Reading a minibinder interface through its mutants

The target is a bacterial VOC family protein.

Target sequence: MTHELDRVNHLAIPVSDIAKAVEWYAARFRCDVVYQDETWAMVRFENLKIAFVLPKQHAGHVAFEVDDLEAFGEVKTHRDGVRYVYLDDPFGNTVEVVPKE

Starting binder sequence: SSSSNLPPLSDPLALRLVENAIRSFERPEPYFNFAAYAETFIRGAGDSEIAKRSPEFRELVRQLEEVLASGLSEKEKRKRMVRIAKKMRALILQ

Predicted structure:
């Protein structure tokens, strides 16, 4: 389709313990672990990913796939190599944009 | 033990954890942090109900710990962990 809907890439969930969150989800759902370190992790599901973040270091957020990150703001790179831009919506929520996979 | 506040995994949950580990070690993502996830997997498997009742399963957990601590390359460690995890899966499915 030439006019498809945008994809949600991931949802970031605040957790108090990264390793325990990965264990809890990976014991219950069929998924692949994309990345894990002491401060965050990412787990892939069939239709989106879930990130686990420490709330003192990173806000919970929703991430969308877009074609042109530079149009949204200053492009940065996560420790896993993924480029991103953070936005604030008018209601105080954090939104992220990332490249299409 | 591992300081986990999570309850010991039932056999179906241990099976899921093992199956996910096999897939993740066989086909790692580009920036996969092997050591952190391997520690998570080993701790969950070691705290499982099957680990409590099966010396054979506990030996497989010990072998995973030995592989993680070894001087082998990450690629070799992943291959060995896949082989061990497949044996764990077979024990759970008996």
């Amino acid at each position: 389709m030439t006019h498809e809907l945008d994809r949600v890439n991931h949802l970031a969930i605040p957790v108090s313990d990264i390793a325990k969150a990965v264990e809890w989800y990976a014991a219950r759902f069929r998924c692949d672990v994309v990345y894990q370190d002491e401060t965050w992790a990412m787990v892939r599901f069939e239709n989106l990913k879930i990130a686990f973040v420490l709330p003192k270091q990173h806000a919970g957020h929703v991430a969308f796939e877009v074609d042109d990150l530079e149009a949204f703001g200053e492009v940065k790179t996560h420790r896993d190599g993924v480029r991103y831009v953070y936005l604030d919506d008018p209601f105080g929520n954090t939104v992220e944009v990332v490249p299409k996979e | 033990s591992s300081s986990s506040n999570l309850p010991p995994l039932s056999d179906p949950l241990a099976l899921r954890l093992v199956e996910n580990a096999i897939r993740s070690f066989e086909r790692p993502e580009p920036y996969f942090n092997f050591a952190a996830y391997a520690e998570t997997f080993i701790r969950g498997a070691g705290d499982s109900e099957i680990a409590k009742r099966s010396p054979e399963f506990r030996e497989l957990v010990r072998q995973l710990e030995e592989v993680l601590a070894s001087g082998l390359s990450e690629k070799e460690k992943r291959k060995r962990m896949v082989r061990i995890a497949k044996k764990m899966r077979a024990l759970i499915l008996q």

All structures and binding changes here are computational predictions, and none was confirmed by measurement.

The starting binder is the first template, the design a mutant is built on and compared with. Its loop residue E29 touches the target's V34 and forms a salt bridge with R44. What follows from E to Y at position 29?

Prediction: Computed binding is about unchanged, and the template stays. Y29 touches the target's D32, V34 and R44 and hydrogen-bonds to D32 and R44, perhaps just offsetting the lost salt bridge.

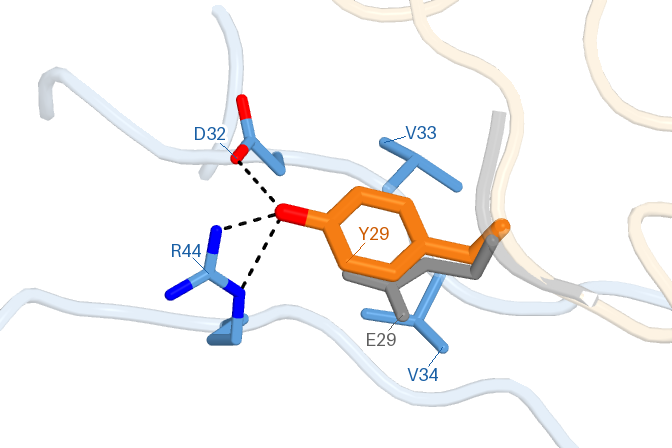
E to Y at position 29 near target D32, V34 and R44, with the old side chain gray, the new one orange and target residues blue. These views use one predicted model apiece and draw its polar contacts as dashes; the text follows the consensus of the predictions, so the two can differ.

The binder's loop residue L9 rests against the target's A27. What does L to I at position 9 do?

Prediction: Computed binding drops sharply, and no reliable complex emerges. Isoleucine branches closer to the backbone and may fit this loop poorly.

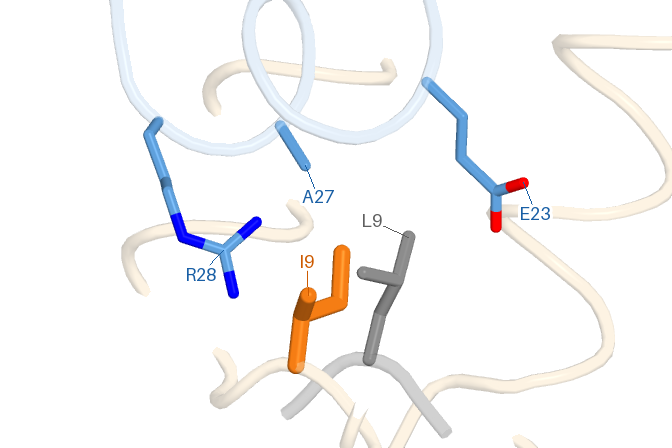
L to I at position 9, with target E23, A27 and R28.

The next mutant combines S to P at position 2, S to N at position 24 and E to L at position 29. S2 has no lasting target contact, S24 in the first helix hydrogen-bonds to the target's V33 backbone, and E29 pairs with its R44. How does it fare?

Prediction: It is predicted to bind more weakly. N24 keeps the hydrogen bond, while L29 touches the target's V34 and R44 without any polar bond. That loss may contribute, but no replacement is isolated.

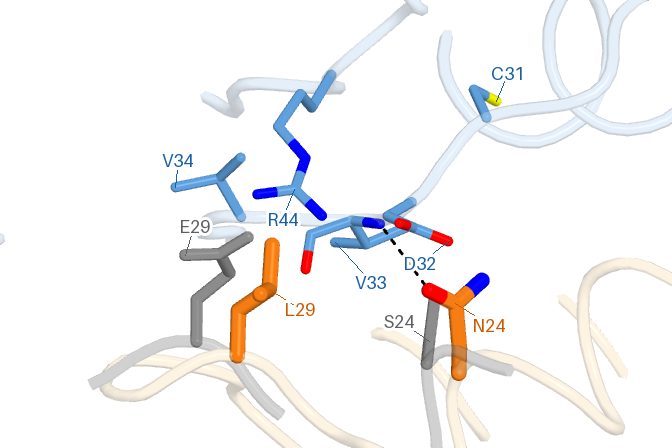
S to N at position 24 and E to L at position 29, with target D32, V33, V34 and R44.

What about L to M at position 6, R to K at position 23 and R to Q at position 43? L6 lies against the target's K20, E23 and W24. R23 bonds to the target's C31 backbone and pairs with D32, while the binder's R43 grazes A19 and E23.

Prediction: Predicted affinity is much lower. M6 keeps its neighbors and K23 keeps the salt bridge, but the hydrogen bonds from binder positions 23 and 24 disappear. Lysine may be unable to bridge two sites as arginine does, though the other replacements could also matter.

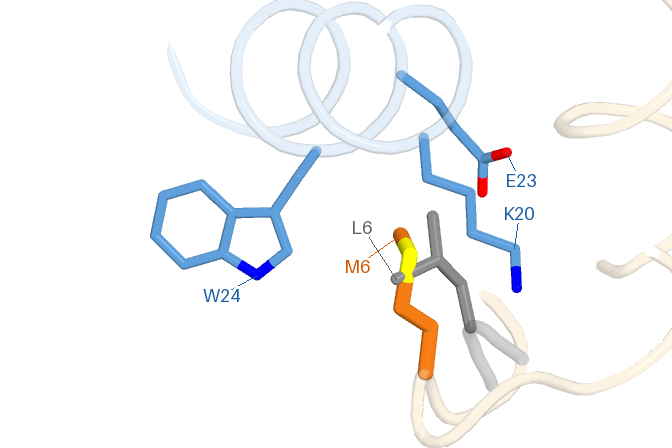
L to M at position 6, with target K20, E23 and W24.

In the binder's first helix, L17 covers the target's A26 and A27. What is the effect of L to F at position 17?

Prediction: The modelled interface improves, and this mutant becomes the template. F17 keeps both contacts and also reaches the target's E23. The small alanines probably leave room for a broad ring against the target helix.

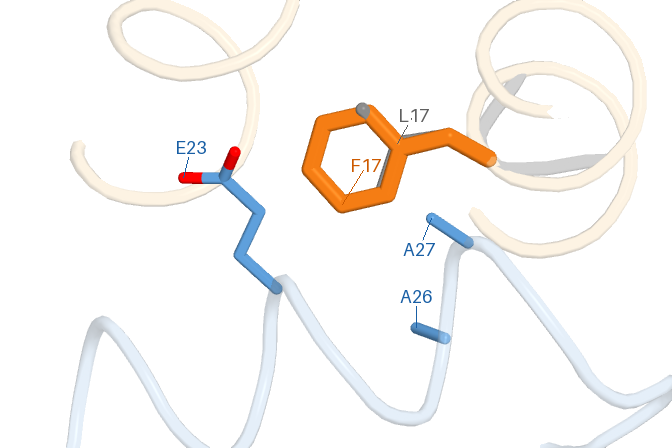
L to F at position 17, with target E23, A26 and A27.

Consider S to V at position 4, R to F at position 16 and Y to Q at position 37. The backbone of S4 bonds to the target's K20, R16 lies along target residues A27 to R30, and Y37 in the second helix covers the target's V22 and V33. What happens?

Prediction: Computed binding goes down steeply. V4 and F16 keep those contacts, but Q37 loses V22, and the binder's N20 lets go of the target's C31. Poorer cover of the valines is one possible cause among several.

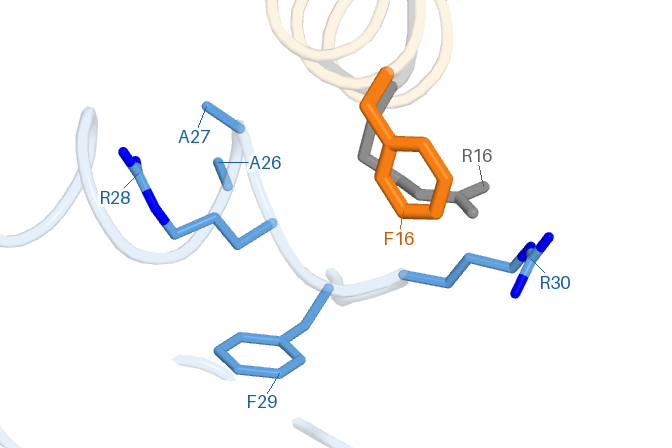
R to F at position 16, with target A27, R28, F29 and R30.

S2 has no regular partner, the binder's F32 brushes the target's V33 and V34, and G44 brushes its E23. What comes of S to D at position 2, F to K at position 32 and G to E at position 44?

Prediction: The mutant is predicted to bind far more weakly, with no dependable placement on the target. A new acid beside the target's E23 and a charge near its valines could each be unfavorable.

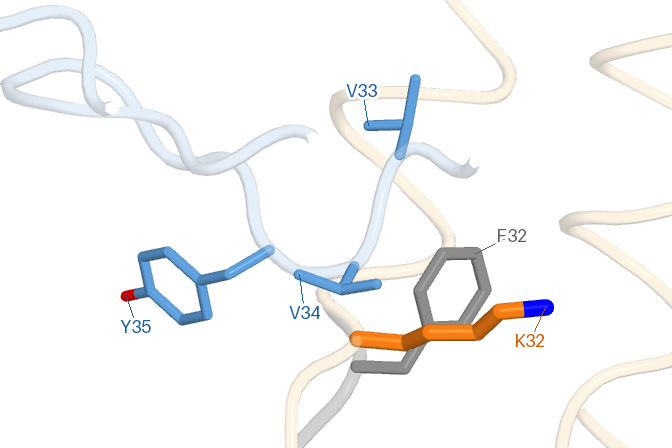
F to K at position 32, with target V33, V34 and Y35.

Three neighbors in a binder loop change together: E to Y at position 29, P to K at position 30 and Y to I at position 31. E29 pairs with the target's R44 but sits near the like-charged D32, P30 skims V34, and Y31 touches D80 and G81. What is the result?

Prediction: The set is predicted to strengthen binding, and all three enter the template. Y29 hydrogen-bonds to the target's D32, K30 makes no lasting contact, and I31 lies against its V34 and Y35. Tyrosine alone made little difference earlier, so the gain may come from the other two or from the combination.

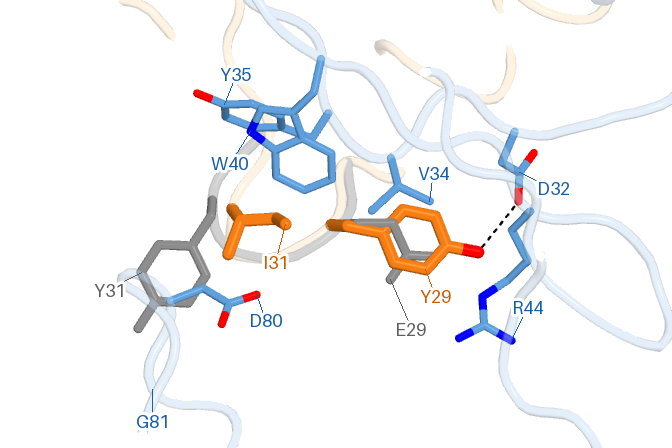
E to Y at position 29 and Y to I at position 31, with target D32, V34, Y35, R44 and D80.

The binder's F32 now lightly touches the target's V33, V34 and Y35. How does F to Q at position 32 compare?

Prediction: Predicted affinity is lower. Q32 settles against Y35, but the binder's I31 and N33 lose that residue. Despite new contacts elsewhere, the loop may be less well organized without the ring.

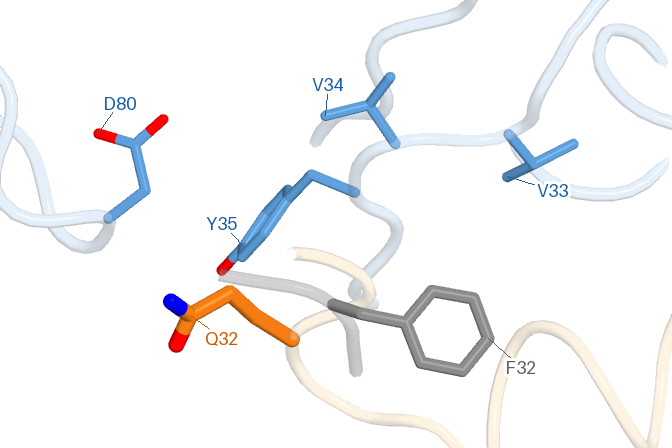
F to Q at position 32, with target V33, V34 and Y35.

L9 still touches the target's A27. What does L to F at position 9 bring?

Prediction: The modelled interface deteriorates. F9 keeps that contact, while the binder's D47 comes near the target's like-charged E23. Taken with the isoleucine result, this suggests that shape matters here as well as hydrophobicity.

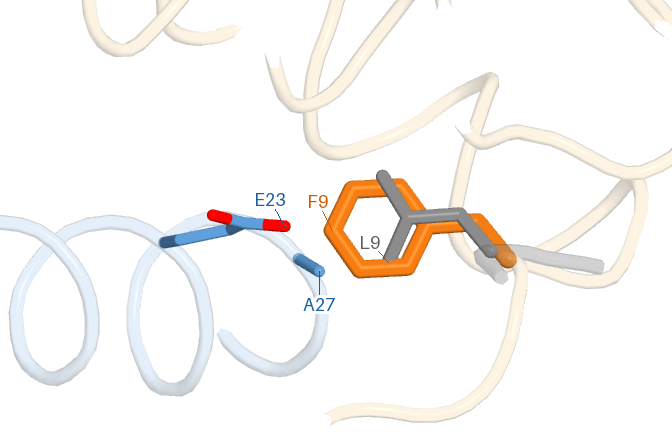
L to F at position 9, with target E23 and A27.

R16 runs along target residues A27 to R30, while the binder's F32 and G44 make only glancing contacts. What follows from R to Q at position 16, F to I at position 32 and G to F at position 44?

Prediction: Computed binding falls a long way. F44 reaches the target's A19, K20 and E23 and I32 meets Y35, but Q16 loses R28, and the binder's Y29 loses the target's D32. The added bulk might shift the binder, though the causes cannot be separated.

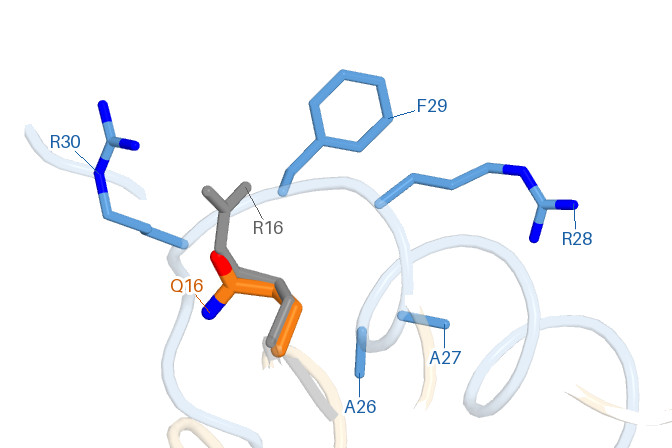
R to Q at position 16, with target A27, R28, F29 and R30.

Y29 hydrogen-bonds to the target's D32 and touches V34 and R44. What does Y to S at position 29 change?

Prediction: Predicted affinity is much the same, so tyrosine stays. S29 touches V34 and bonds to its backbone. This position appears to accept several ways of making a polar contact.

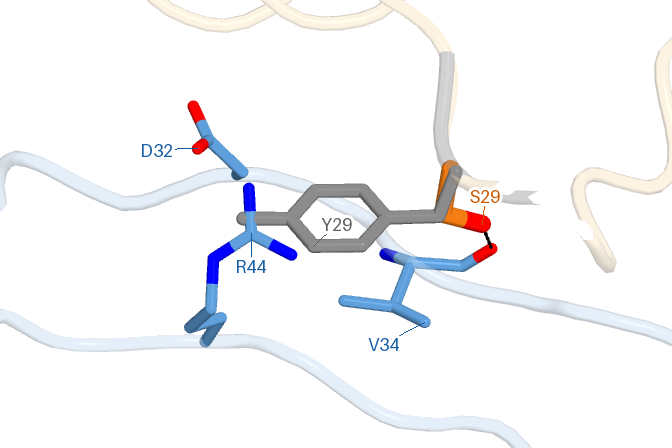
Y to S at position 29, with target D32, V34 and R44.

Take S to M at position 2, L to E at position 9 and N to D at position 20. S2 is free of the target, L9 touches its A27, and N20 hydrogen-bonds to the target backbone at A26, F29 and C31. How does this mutant do?

Prediction: It is predicted to weaken binding greatly, and no trustworthy complex forms. Aspartate cannot donate hydrogen bonds as asparagine does, and glutamate is a poor partner for alanine, so either could be responsible.

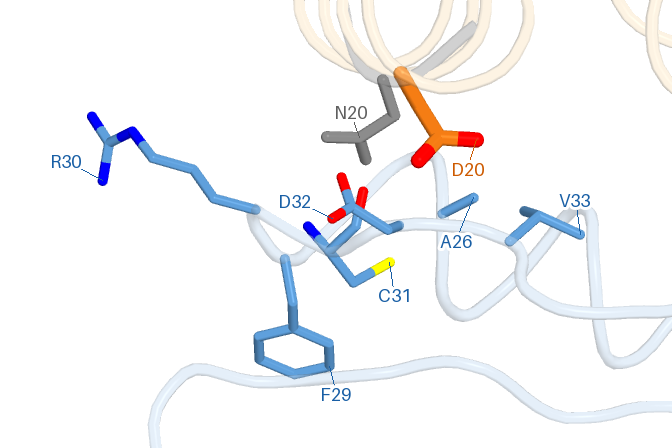
N to D at position 20, laid onto the template's pose, with target A26, F29 and C31.

The binder's loop residue R27 has no persistent contact with the target. What is expected of R to N at position 27?

Prediction: Computed binding goes down sharply. N27 has no persistent contact either, so the contacts do not explain this result.

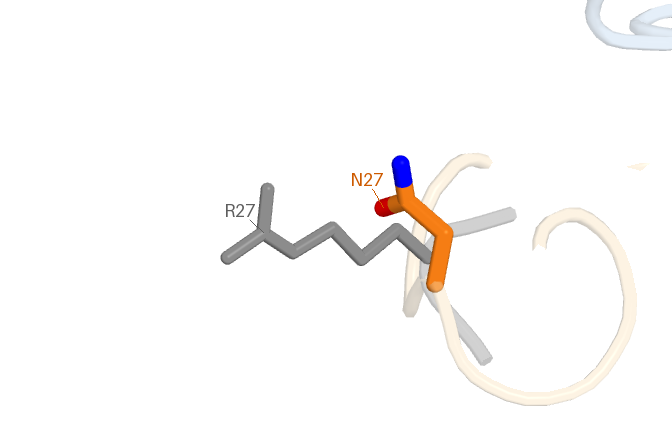
R to N at position 27, with no target residue close enough to draw.

The binder's N33 touches the target's Y35 and Q36 and bonds to the Q36 backbone. What about N to Q at position 33?

Prediction: The modelled interface holds about level, and asparagine stays. Q33 keeps only Y35, while the binder's Y37 picks up Q36, possibly compensating.

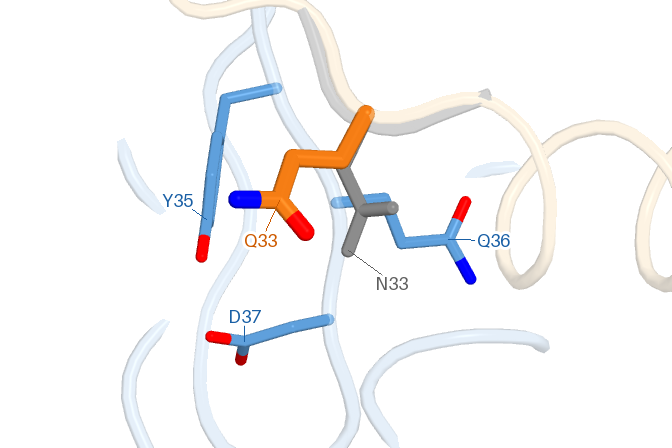
N to Q at position 33, with target Y35, Q36 and D37.

Near the binder's N terminus, N5 just grazes the target's K20. What does N to D at position 5 do?

Prediction: Computed binding hardly moves, and the replacement is not kept. D5 forms a salt bridge with K20, but such a pair on a probably flexible, exposed tail may be worth little.

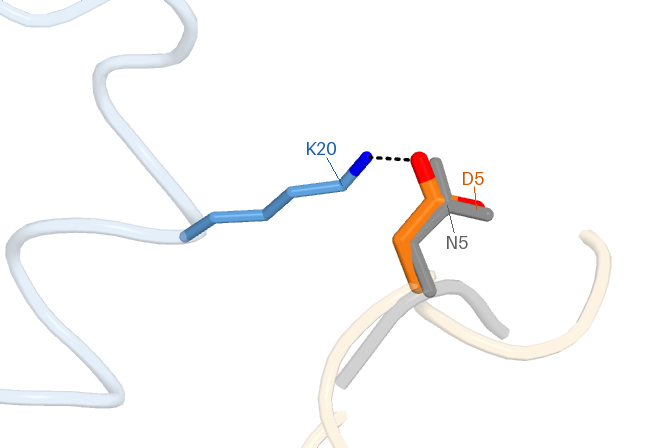
N to D at position 5, with target K20.

N20 bonds to the target backbone at A26, F29 and C31. What is the effect of N to S at position 20?

Prediction: Predicted affinity is far lower. S20 keeps the bonds to A26 and C31 but misses F29, and the binder's R16 loses the target's A27, F29 and R30. The longer amide probably seats this part of the helix.

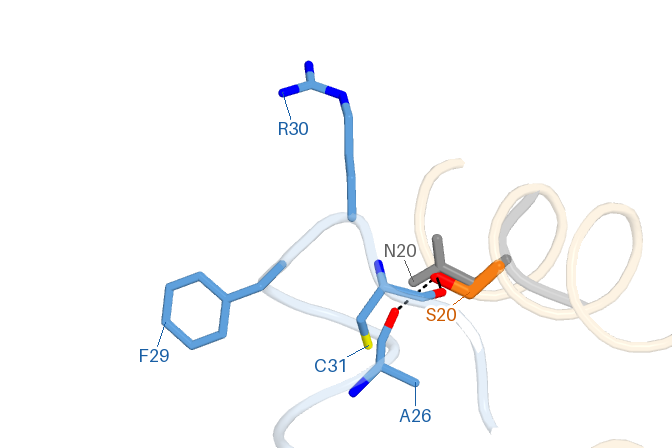
N to S at position 20, with target A26, F29 and C31.

Another mutant has S to F at position 2, N to D at position 20 and R to Y at position 23. S2 has no fixed partner, N20 holds the target backbone, and R23 engages the target's C31 and D32. How does it compare?

Prediction: It is predicted to bind much more weakly, and its position on the target is unresolved. Removing two neighboring polar anchors is a plausible cause, though neither is isolated.

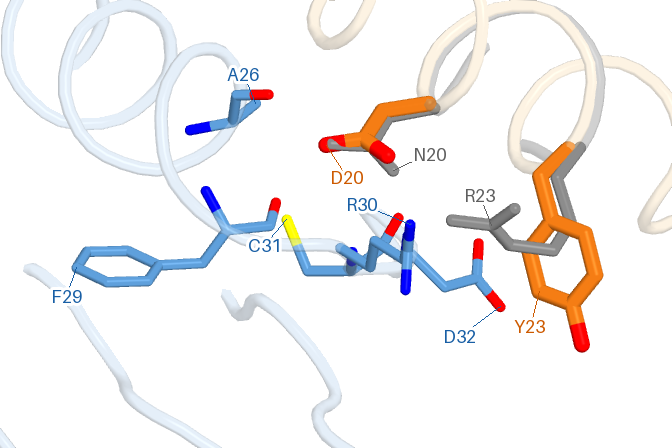
N to D at position 20 and R to Y at position 23, with target A26, F29, C31 and D32.

The binder's Y37 covers the target's V22 and V33. What follows from Y to F at position 37?

Prediction: Computed binding goes down. F37 touches both valines, so the contacts do not reveal why the hydroxyl seems to matter.

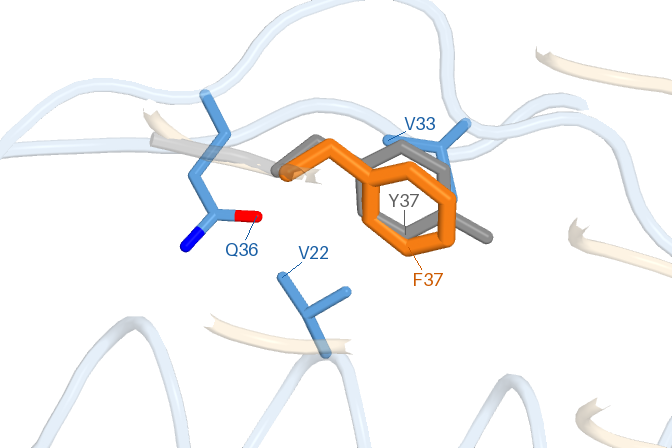
Y to F at position 37, with target V22, V33 and Q36.

The best design carries L to F at position 17, E to Y at position 29, P to K at position 30 and Y to I at position 31. It is predicted to bind far more tightly than the starting binder, with a confidently modelled interface.

Final binder sequence: SSSSNLPPLSDPLALRFVENAIRSFERPYKIFNFAAYAETFIRGAGDSEIAKRSPEFRELVRQLEEVLASGLSEKEKRKRMVRIAKKMRALILQ

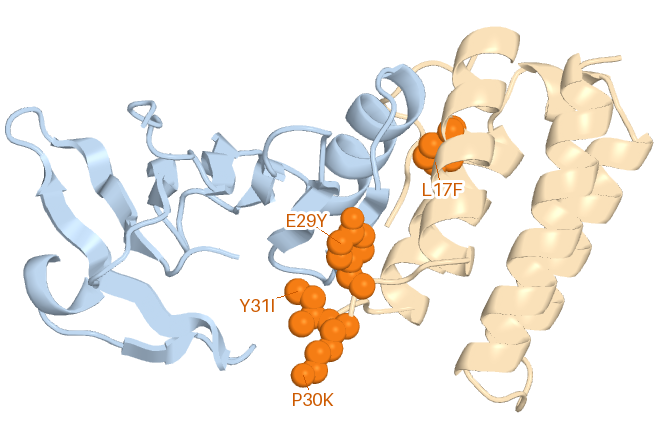
The final complex, with the target pale blue, the binder pale orange and side chains that differ from the start as orange spheres.

The predictions favor a binder that covers the target's helix with hydrophobic side chains: leucine at position 9 against A27, phenylalanine at 17 over E23, A26 and A27, and tyrosine at 37 over V22 and V33. They favor asparagine at 20 to bond with the target backbone at A26, F29 and C31, and, less certainly, arginine at 23 for C31 and D32. The loop with Y29, K30 and I31 suits the target strand from D32 to Y35, although position 29 also accepts serine.

The predictions argue against reshaping the binder's L9, shortening N20, removing the hydroxyl of Y37, or trading R27 or F32 for an amide, even though those last two residues make little direct contact. An extra salt bridge at the binder's tail brings no clear predicted gain.